The target is a protein containing a DUF4326 domain, and the binder is a nanobody of 114 residues.

Target sequence: MDKFREKKTPIVNVKVANIRPNYDNLKEWIKDPNNVYIGRRGVVFVTEINPETGMIGKKRFPAYDSIWANPFKIGKDGDREEVLRKYKEYITIRLDREPQLLKELAKLKGKNLGCWCYPDPCHGDILKEIMITKL

Starting nanobody: QVQLVETGGGLVQPGGSLRLSCTASGFSVSILSSTWYRQAPGKQRELVAVITSNGDITNYTDSVRGRFTISRDNTKNMVYLQMNSLKPEDTAVYYCNVLWSSSWGQGTQVTVSS

Here is the predicted structure of the unmutated complex.
């Protein structure tokens, strides 16, 4: 019964307003080993200093999609329900074909899953459902 | 927007039965697990029963195992809780939830009393 409890693997909206004061931003939030980002490559640029040259540049953060990112977009790929159905099918097929991905899914148990859409239903809720049915 | 309406509660004697119904709208019960919770006065809301989105797995808190049965009807977008052998300890407001969401209905009162 414990694996079905709502708060065992919470979904966290990682907007700065929701994670302060405990974390200054998403970059700091991800450093906590209890926190796992499940979203897409970021549109926010962060300043970086090249340690060899001292040059200042900007890079997207996060630099890459999470392996859990939802490739389907509301509007483009349907409404929220249609997008979630598509994500569920997509990730289920991958988990059936990729044993290492199933091991990675097990590592999410008990973690805070970071995305942008809570309290609206999101692909994080699909991941929680699949943890129950496949593990 | 998910809307949840619980019905079927009432006053029943110990040993009696009730069937609760949950009508969901704005989202399909087939996408995510459906749950029943209950909350007695002065207590925290507790998980009672769960059925997975494909219907293959059901589970229950220990105090109701063998007495309660969760089920659903995807074509009607409804979730049910059959409650048998009711005890005074089952007295609570019962809530369904179909999305692991923060959205809650008004619930339905179940009172088990002689």

The site combines helical stretches of the target, around F4, E81 to K88 and D125 to T133, with loops that include M1 and Y118 to P121. Numbering runs sequentially along each chain, without an antibody scheme. Every complex here is modeled, and every binding outcome is a prediction, not a measurement. Each trial alters the reference, the best design so far, which changes only when a variant beats it.

Would S53A together with W100F make the binder better? Probably not; predicted binding looks about the same. In CDR2, alanine gives up the serine's side-chain hydrogen bonds to the target's K88 and E129 but keeps the backbone bond to E129. In CDR3, the smaller ring leaves the target's F4, E6 and I132 for K128. Either both substitutions are tolerated or their effects cancel.

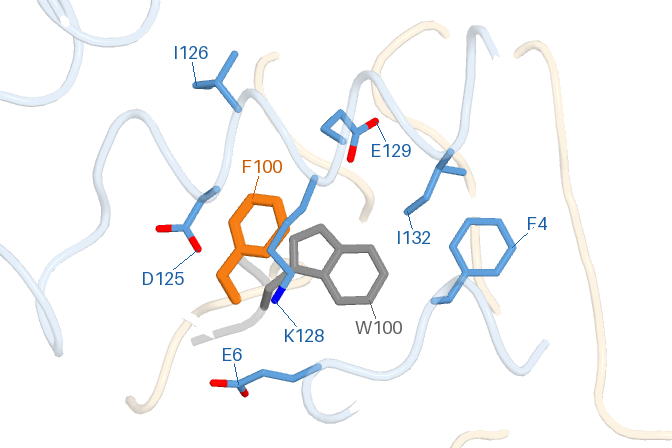
W100F near the target's F4, K128 and I132, with the old side chain gray, the new one orange and target residues blue. Here and below, any dashes link polar atoms that lie close in one sampled model; the description keeps to bonds found in a majority of the models.

True or false: S102I strengthens binding? False; the prediction is essentially unchanged. This CDR3 serine only grazes the target's Y118 and P119, while isoleucine rests against P119. A small nonpolar contact at the edge seems to add little.

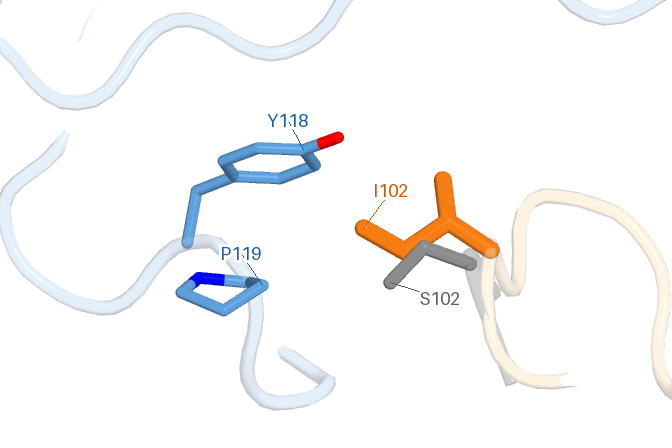
S102I beside the target's Y118 and P119.

Is the N59L variant a stronger or weaker binder than the reference? Much weaker, by prediction. The CDR2 asparagine lies against the target's M1 and F4, which might seem to invite leucine, yet the variant finds no reliable binding position. The contacts do not explain why.

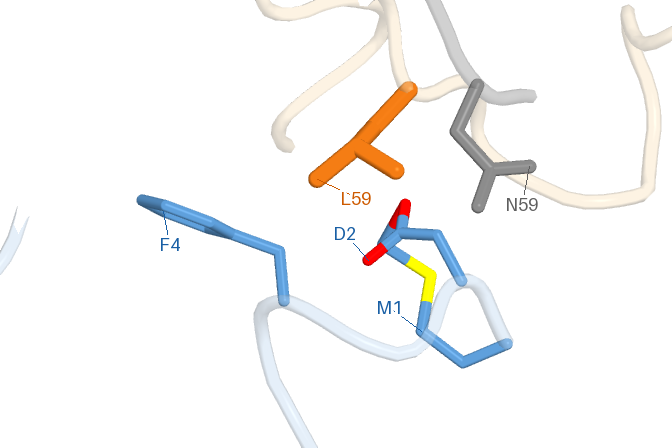
N59L near the target's M1, D2 and F4.

Could I31L weaken the interaction? Unlikely; it is predicted to strengthen it. This CDR1 side chain moves from the target's E81 to R85, keeping its backbone hydrogen bond to K88. The binder's T52 gains contact with the target's F4, although F27 loses the target's L84 and W100 loses I132. Leucine branches farther from the backbone, which may suit this helix better. I31L enters the reference.

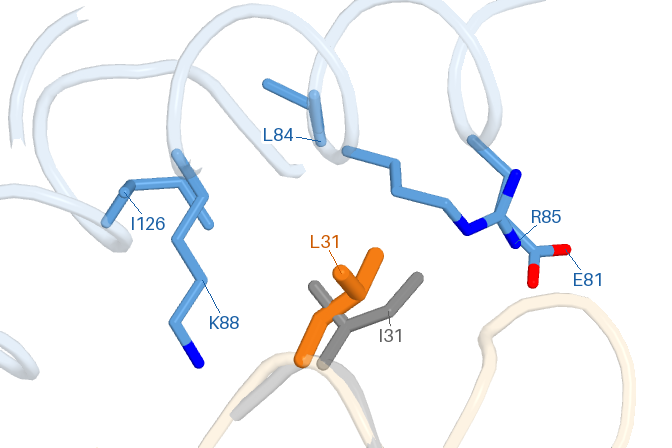
I31L among the target's E81, L84, R85 and K88.

What is the expected effect of T52G? It should diminish binding. The CDR2 threonine touches the target's F4 and T133, whereas glycine only brushes E129, and nearby CDR3 contacts rearrange. Removing the side chain probably leaves a gap and loosens the loop.

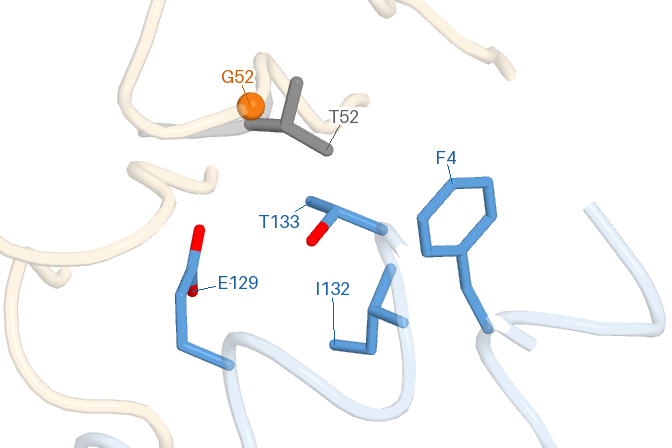
T52G with the target's F4, E129 and T133.

Is S53D a gain, a loss or neutral for binding? A predicted loss. Aspartate replaces the serine's side-chain hydrogen bonds with a salt bridge to the target's K88, but also puts negative charge beside E129. Since alanine appears tolerable here, at least alongside W100F, repulsion is a likelier culprit than the missing hydroxyl.

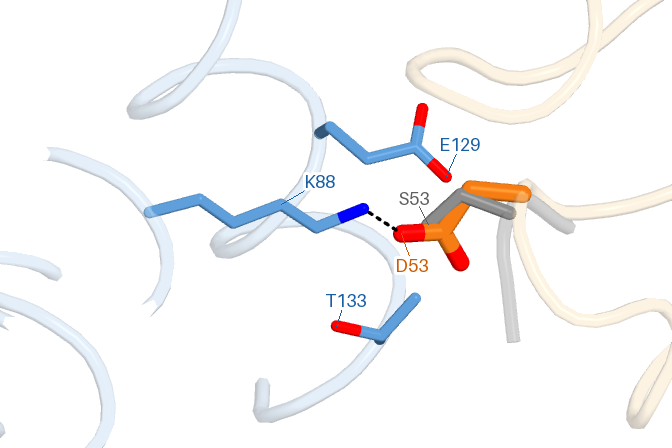
S53D near the target's K88 and E129.

Would V50I make the binder better? Probably not; it looks worse in the model. Both side chains meet the target's M1 and F4 from CDR2, but with isoleucine the binder's T52 and L99 lose contact with F4. The extra carbon may crowd a cluster that already fits.

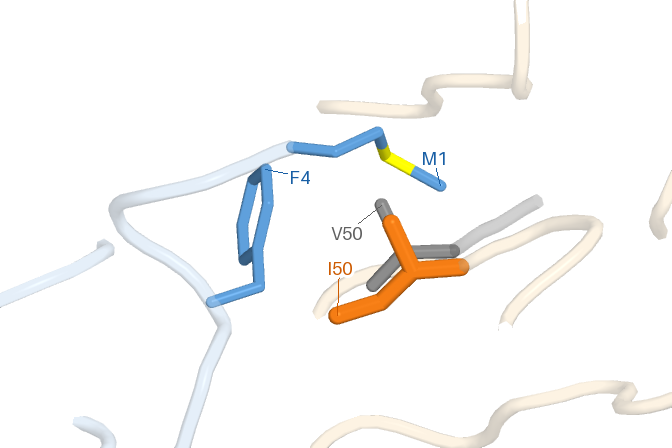
V50I against the target's M1 and F4.

True or false: S34M combined with S102N strengthens binding? True; predicted binding improves. Position 34 in CDR1 has no lasting target contact before or after, and N102 only skims the target's P10 and Y118. The whole binder shifts, however. Its S30 gains a hydrogen bond to the target's E81, L32 trades I126 for P121, and T52 reaches E129, while S28 leaves E81 and L31 loses its bond to K88. The benefit may come from this reseating, and neither substitution can be credited alone. Both join the reference.

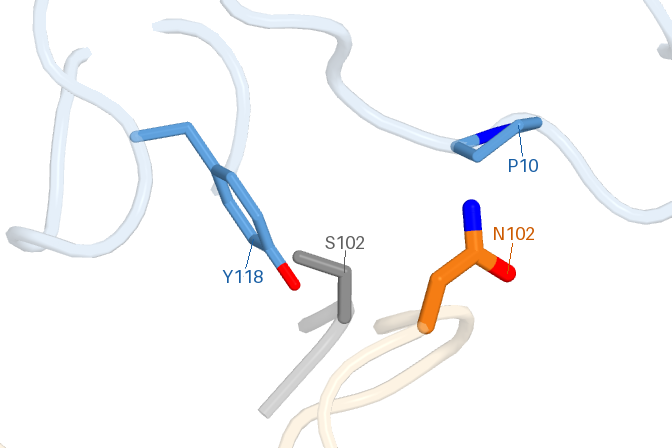
S102N near the target's P10 and Y118, with the old binder laid onto the new pose.

Is the S33T variant stronger or weaker than the reference? Stronger, the model predicts. Threonine keeps a side-chain hydrogen bond to the target's E129 and, although the backbone bond goes, adds contact with I132. Its hydroxyl and methyl plausibly suit a spot where an acid adjoins a nonpolar residue. S33T is carried forward.

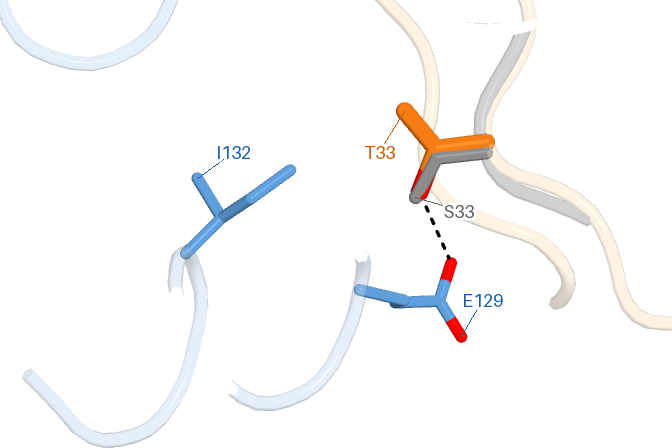
S33T beside the target's E129 and I132.

Could T33K weaken the interaction? Yes, the predicted weakening is large. Lysine might be expected to pair with the target's E129, but the model cannot place this variant with confidence. A long, charged chain may not fit where the compact threonine meets E129 and I132.

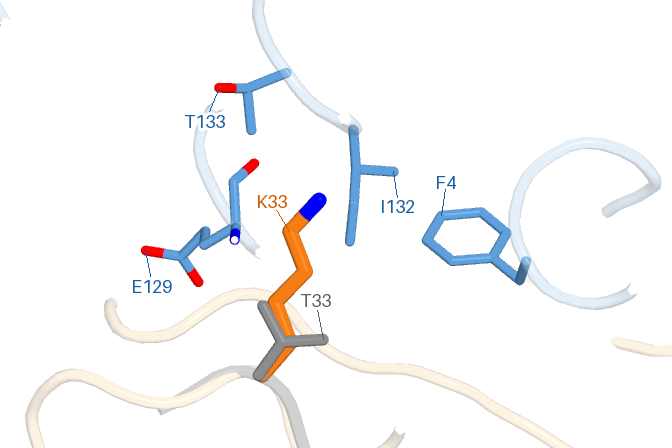
T33K near the target's E129 and I132, with the variant laid onto the earlier design's pose.

What should we expect from L32R? Greatly diminished binding, according to the prediction. Leucine lies against the target's P121 and D125. Arginine keeps both contacts and adds a salt bridge to D125 and hydrogen bonds to the backbone of P119 and D120. Yet its CDR1 neighbors lose their partners: F27 leaves the target's P121, S30 its bond to E81, and L31 leaves R85. The new bonds apparently fail to repay the disturbance to the loop.

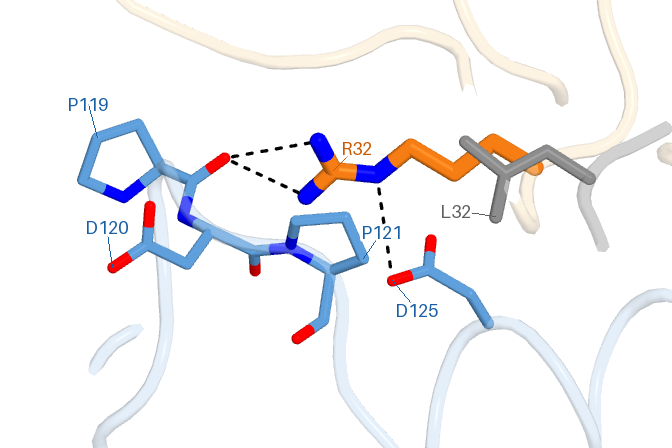
L32R with the target's P119, D120, P121 and D125.

Does V98N count as a gain, a loss or neutral? A large predicted loss. This CDR3 valine only just reaches the target's D125 and K128, and asparagine adds a hydrogen bond to D125. That contact does not explain the result; perhaps valine supports the loop's shape, or the amide is costly to strip of water.

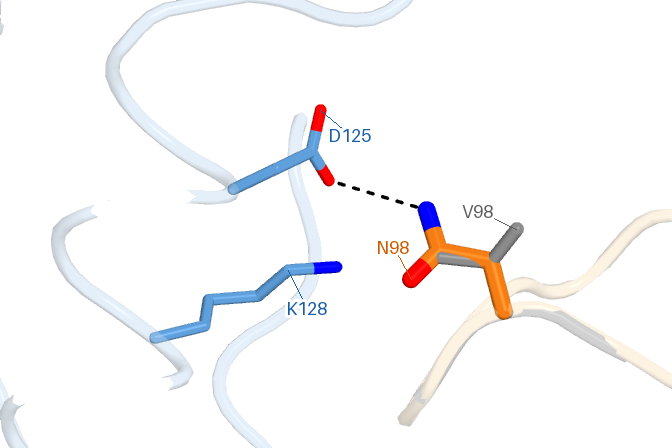
V98N near the target's D125 and K128.

Would L32R paired with T52S make the binder better? Probably not; the prediction is far worse. Arginine again forms a salt bridge with the target's D125, and serine keeps the threonine's contact with E129. The binder shifts, with V2 losing the target's P119, F27 losing P121 and S30 losing E81. L32R alone is already very damaging, so we learn little about T52S.

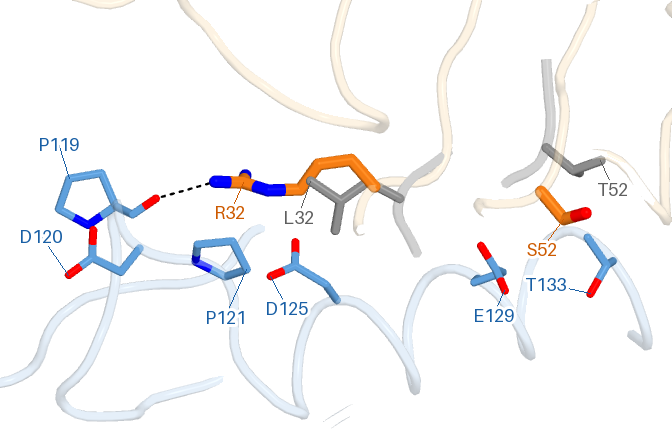
L32R and T52S with the target's P119, P121, D125 and E129.

True or false: L31P strengthens binding? False; predicted binding is much weaker. Leucine spans the target's L84, R85 and I126, while proline keeps only L84 and picks up P121. Its short ring probably lacks the reach, and may also constrain the CDR1 backbone.

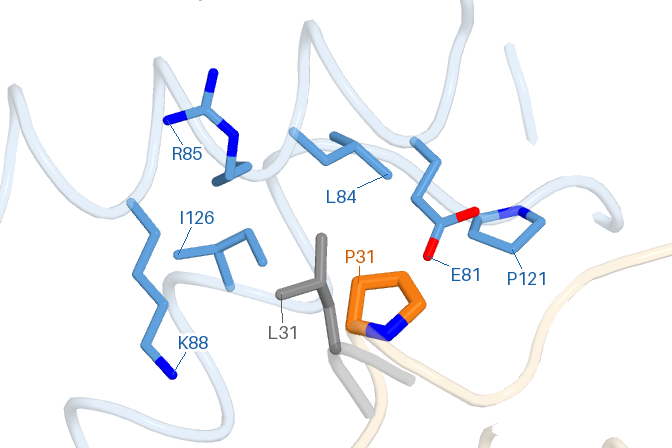
L31P among the target's L84, R85, P121 and I126.

Is the variant with L32H and V50I stronger or weaker than the reference? Far weaker, in the model. The original residues touch the target's P121 and D125, and M1 and F4, respectively, but the variant has no dependable placement. V50I is unfavorable alone in an earlier reference, so histidine's share of the harm is unknown.

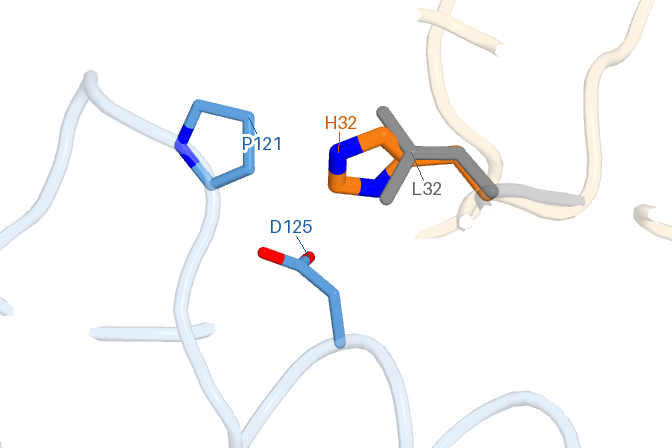
L32H near the target's P121 and D125, with the variant laid onto the earlier design's pose.

Could V98E weaken the interaction? Yes, it is predicted to weaken it greatly. Where valine makes only glancing contact, glutamate forms a salt bridge with the target's K128 but sits close to the negative D125. Repulsion may contribute, though uncharged asparagine also fares badly, suggesting that losing the small nonpolar side chain is the shared problem.

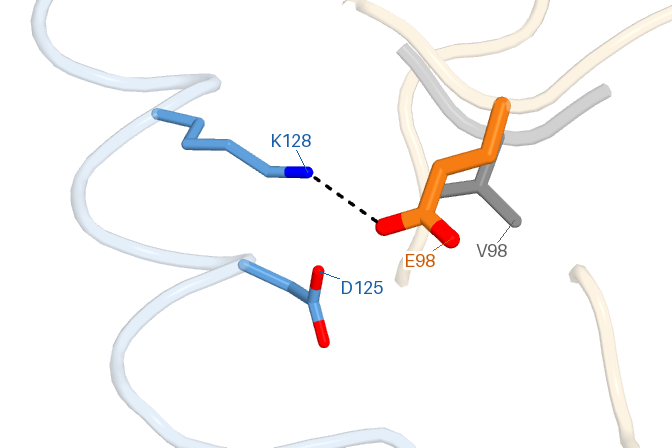
V98E near the target's D125 and K128.

What is the expected effect of L99F? It should diminish binding sharply. In CDR3, phenylalanine keeps the leucine's backbone hydrogen bond to the target's K128 and its contact with I132, and adds packing against F4 and K128. Meanwhile the binder's L47 and V50 lose the target's M1, and V2 loses P119. The larger ring may wedge the surfaces apart.

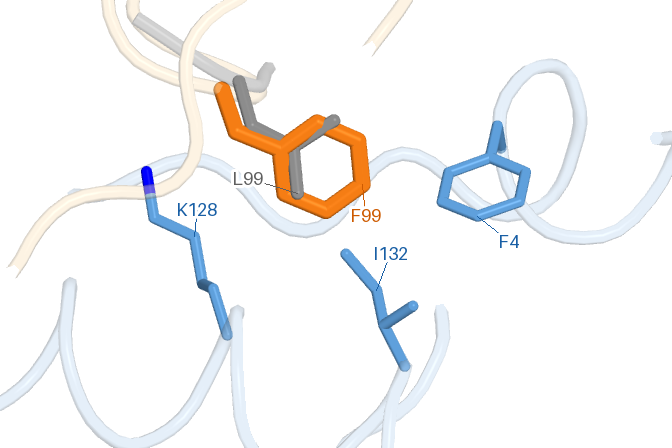
L99F with the target's F4, K128 and I132.

The best design overall carries I31L, S33T, S34M and S102N. It is predicted to bind far better than the starting nanobody, with a confidently modeled interface.

Final sequence: QVQLVETGGGLVQPGGSLRLSCTASGFSVSLLTMTWYRQAPGKQRELVAVITSNGDITNYTDSVRGRFTISRDNTKNMVYLQMNSLKPEDTAVYYCNVLWSNSWGQGTQVTVSS

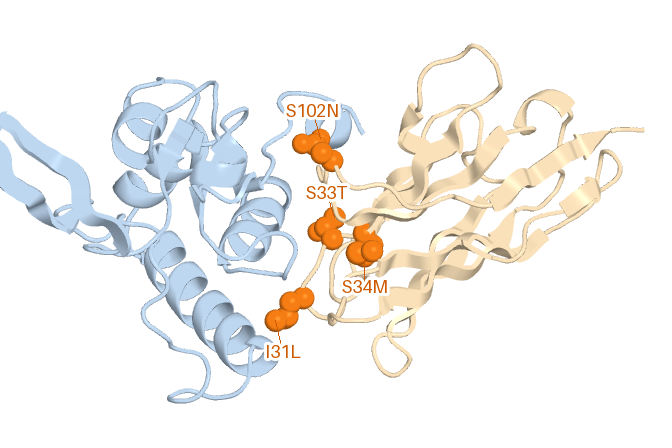
The whole final complex, with the target pale blue, the binder pale orange and the side chains that differ from the start as orange spheres.

So what does this target want? In CDR1, the predictions favor leucine at 31 against the target's L84, R85 and I126, leucine at 32 against P121 and D125, and threonine at 33 to meet both E129 and I132. The target's M1 and F4 are covered by the binder's L47, V50 and N59, with valine preferred to isoleucine at 50 and asparagine to leucine at 59. Near the target's E129, the predictions favor keeping a side chain at 52 and a small, uncharged one at 53. In CDR3, they favor valine at 98 and leucine at 99, with L99 and W100 lying against the target's K128 and I132. M34 and N102 are supported only as a pair.

The predictions discourage extra bulk around the target's F4, proline at binder position 31, and charges added at 32, 33, 53 or 98. Although the site is rich in charged residues, every variant that adds a salt bridge fares worse, and close fit appears to matter more.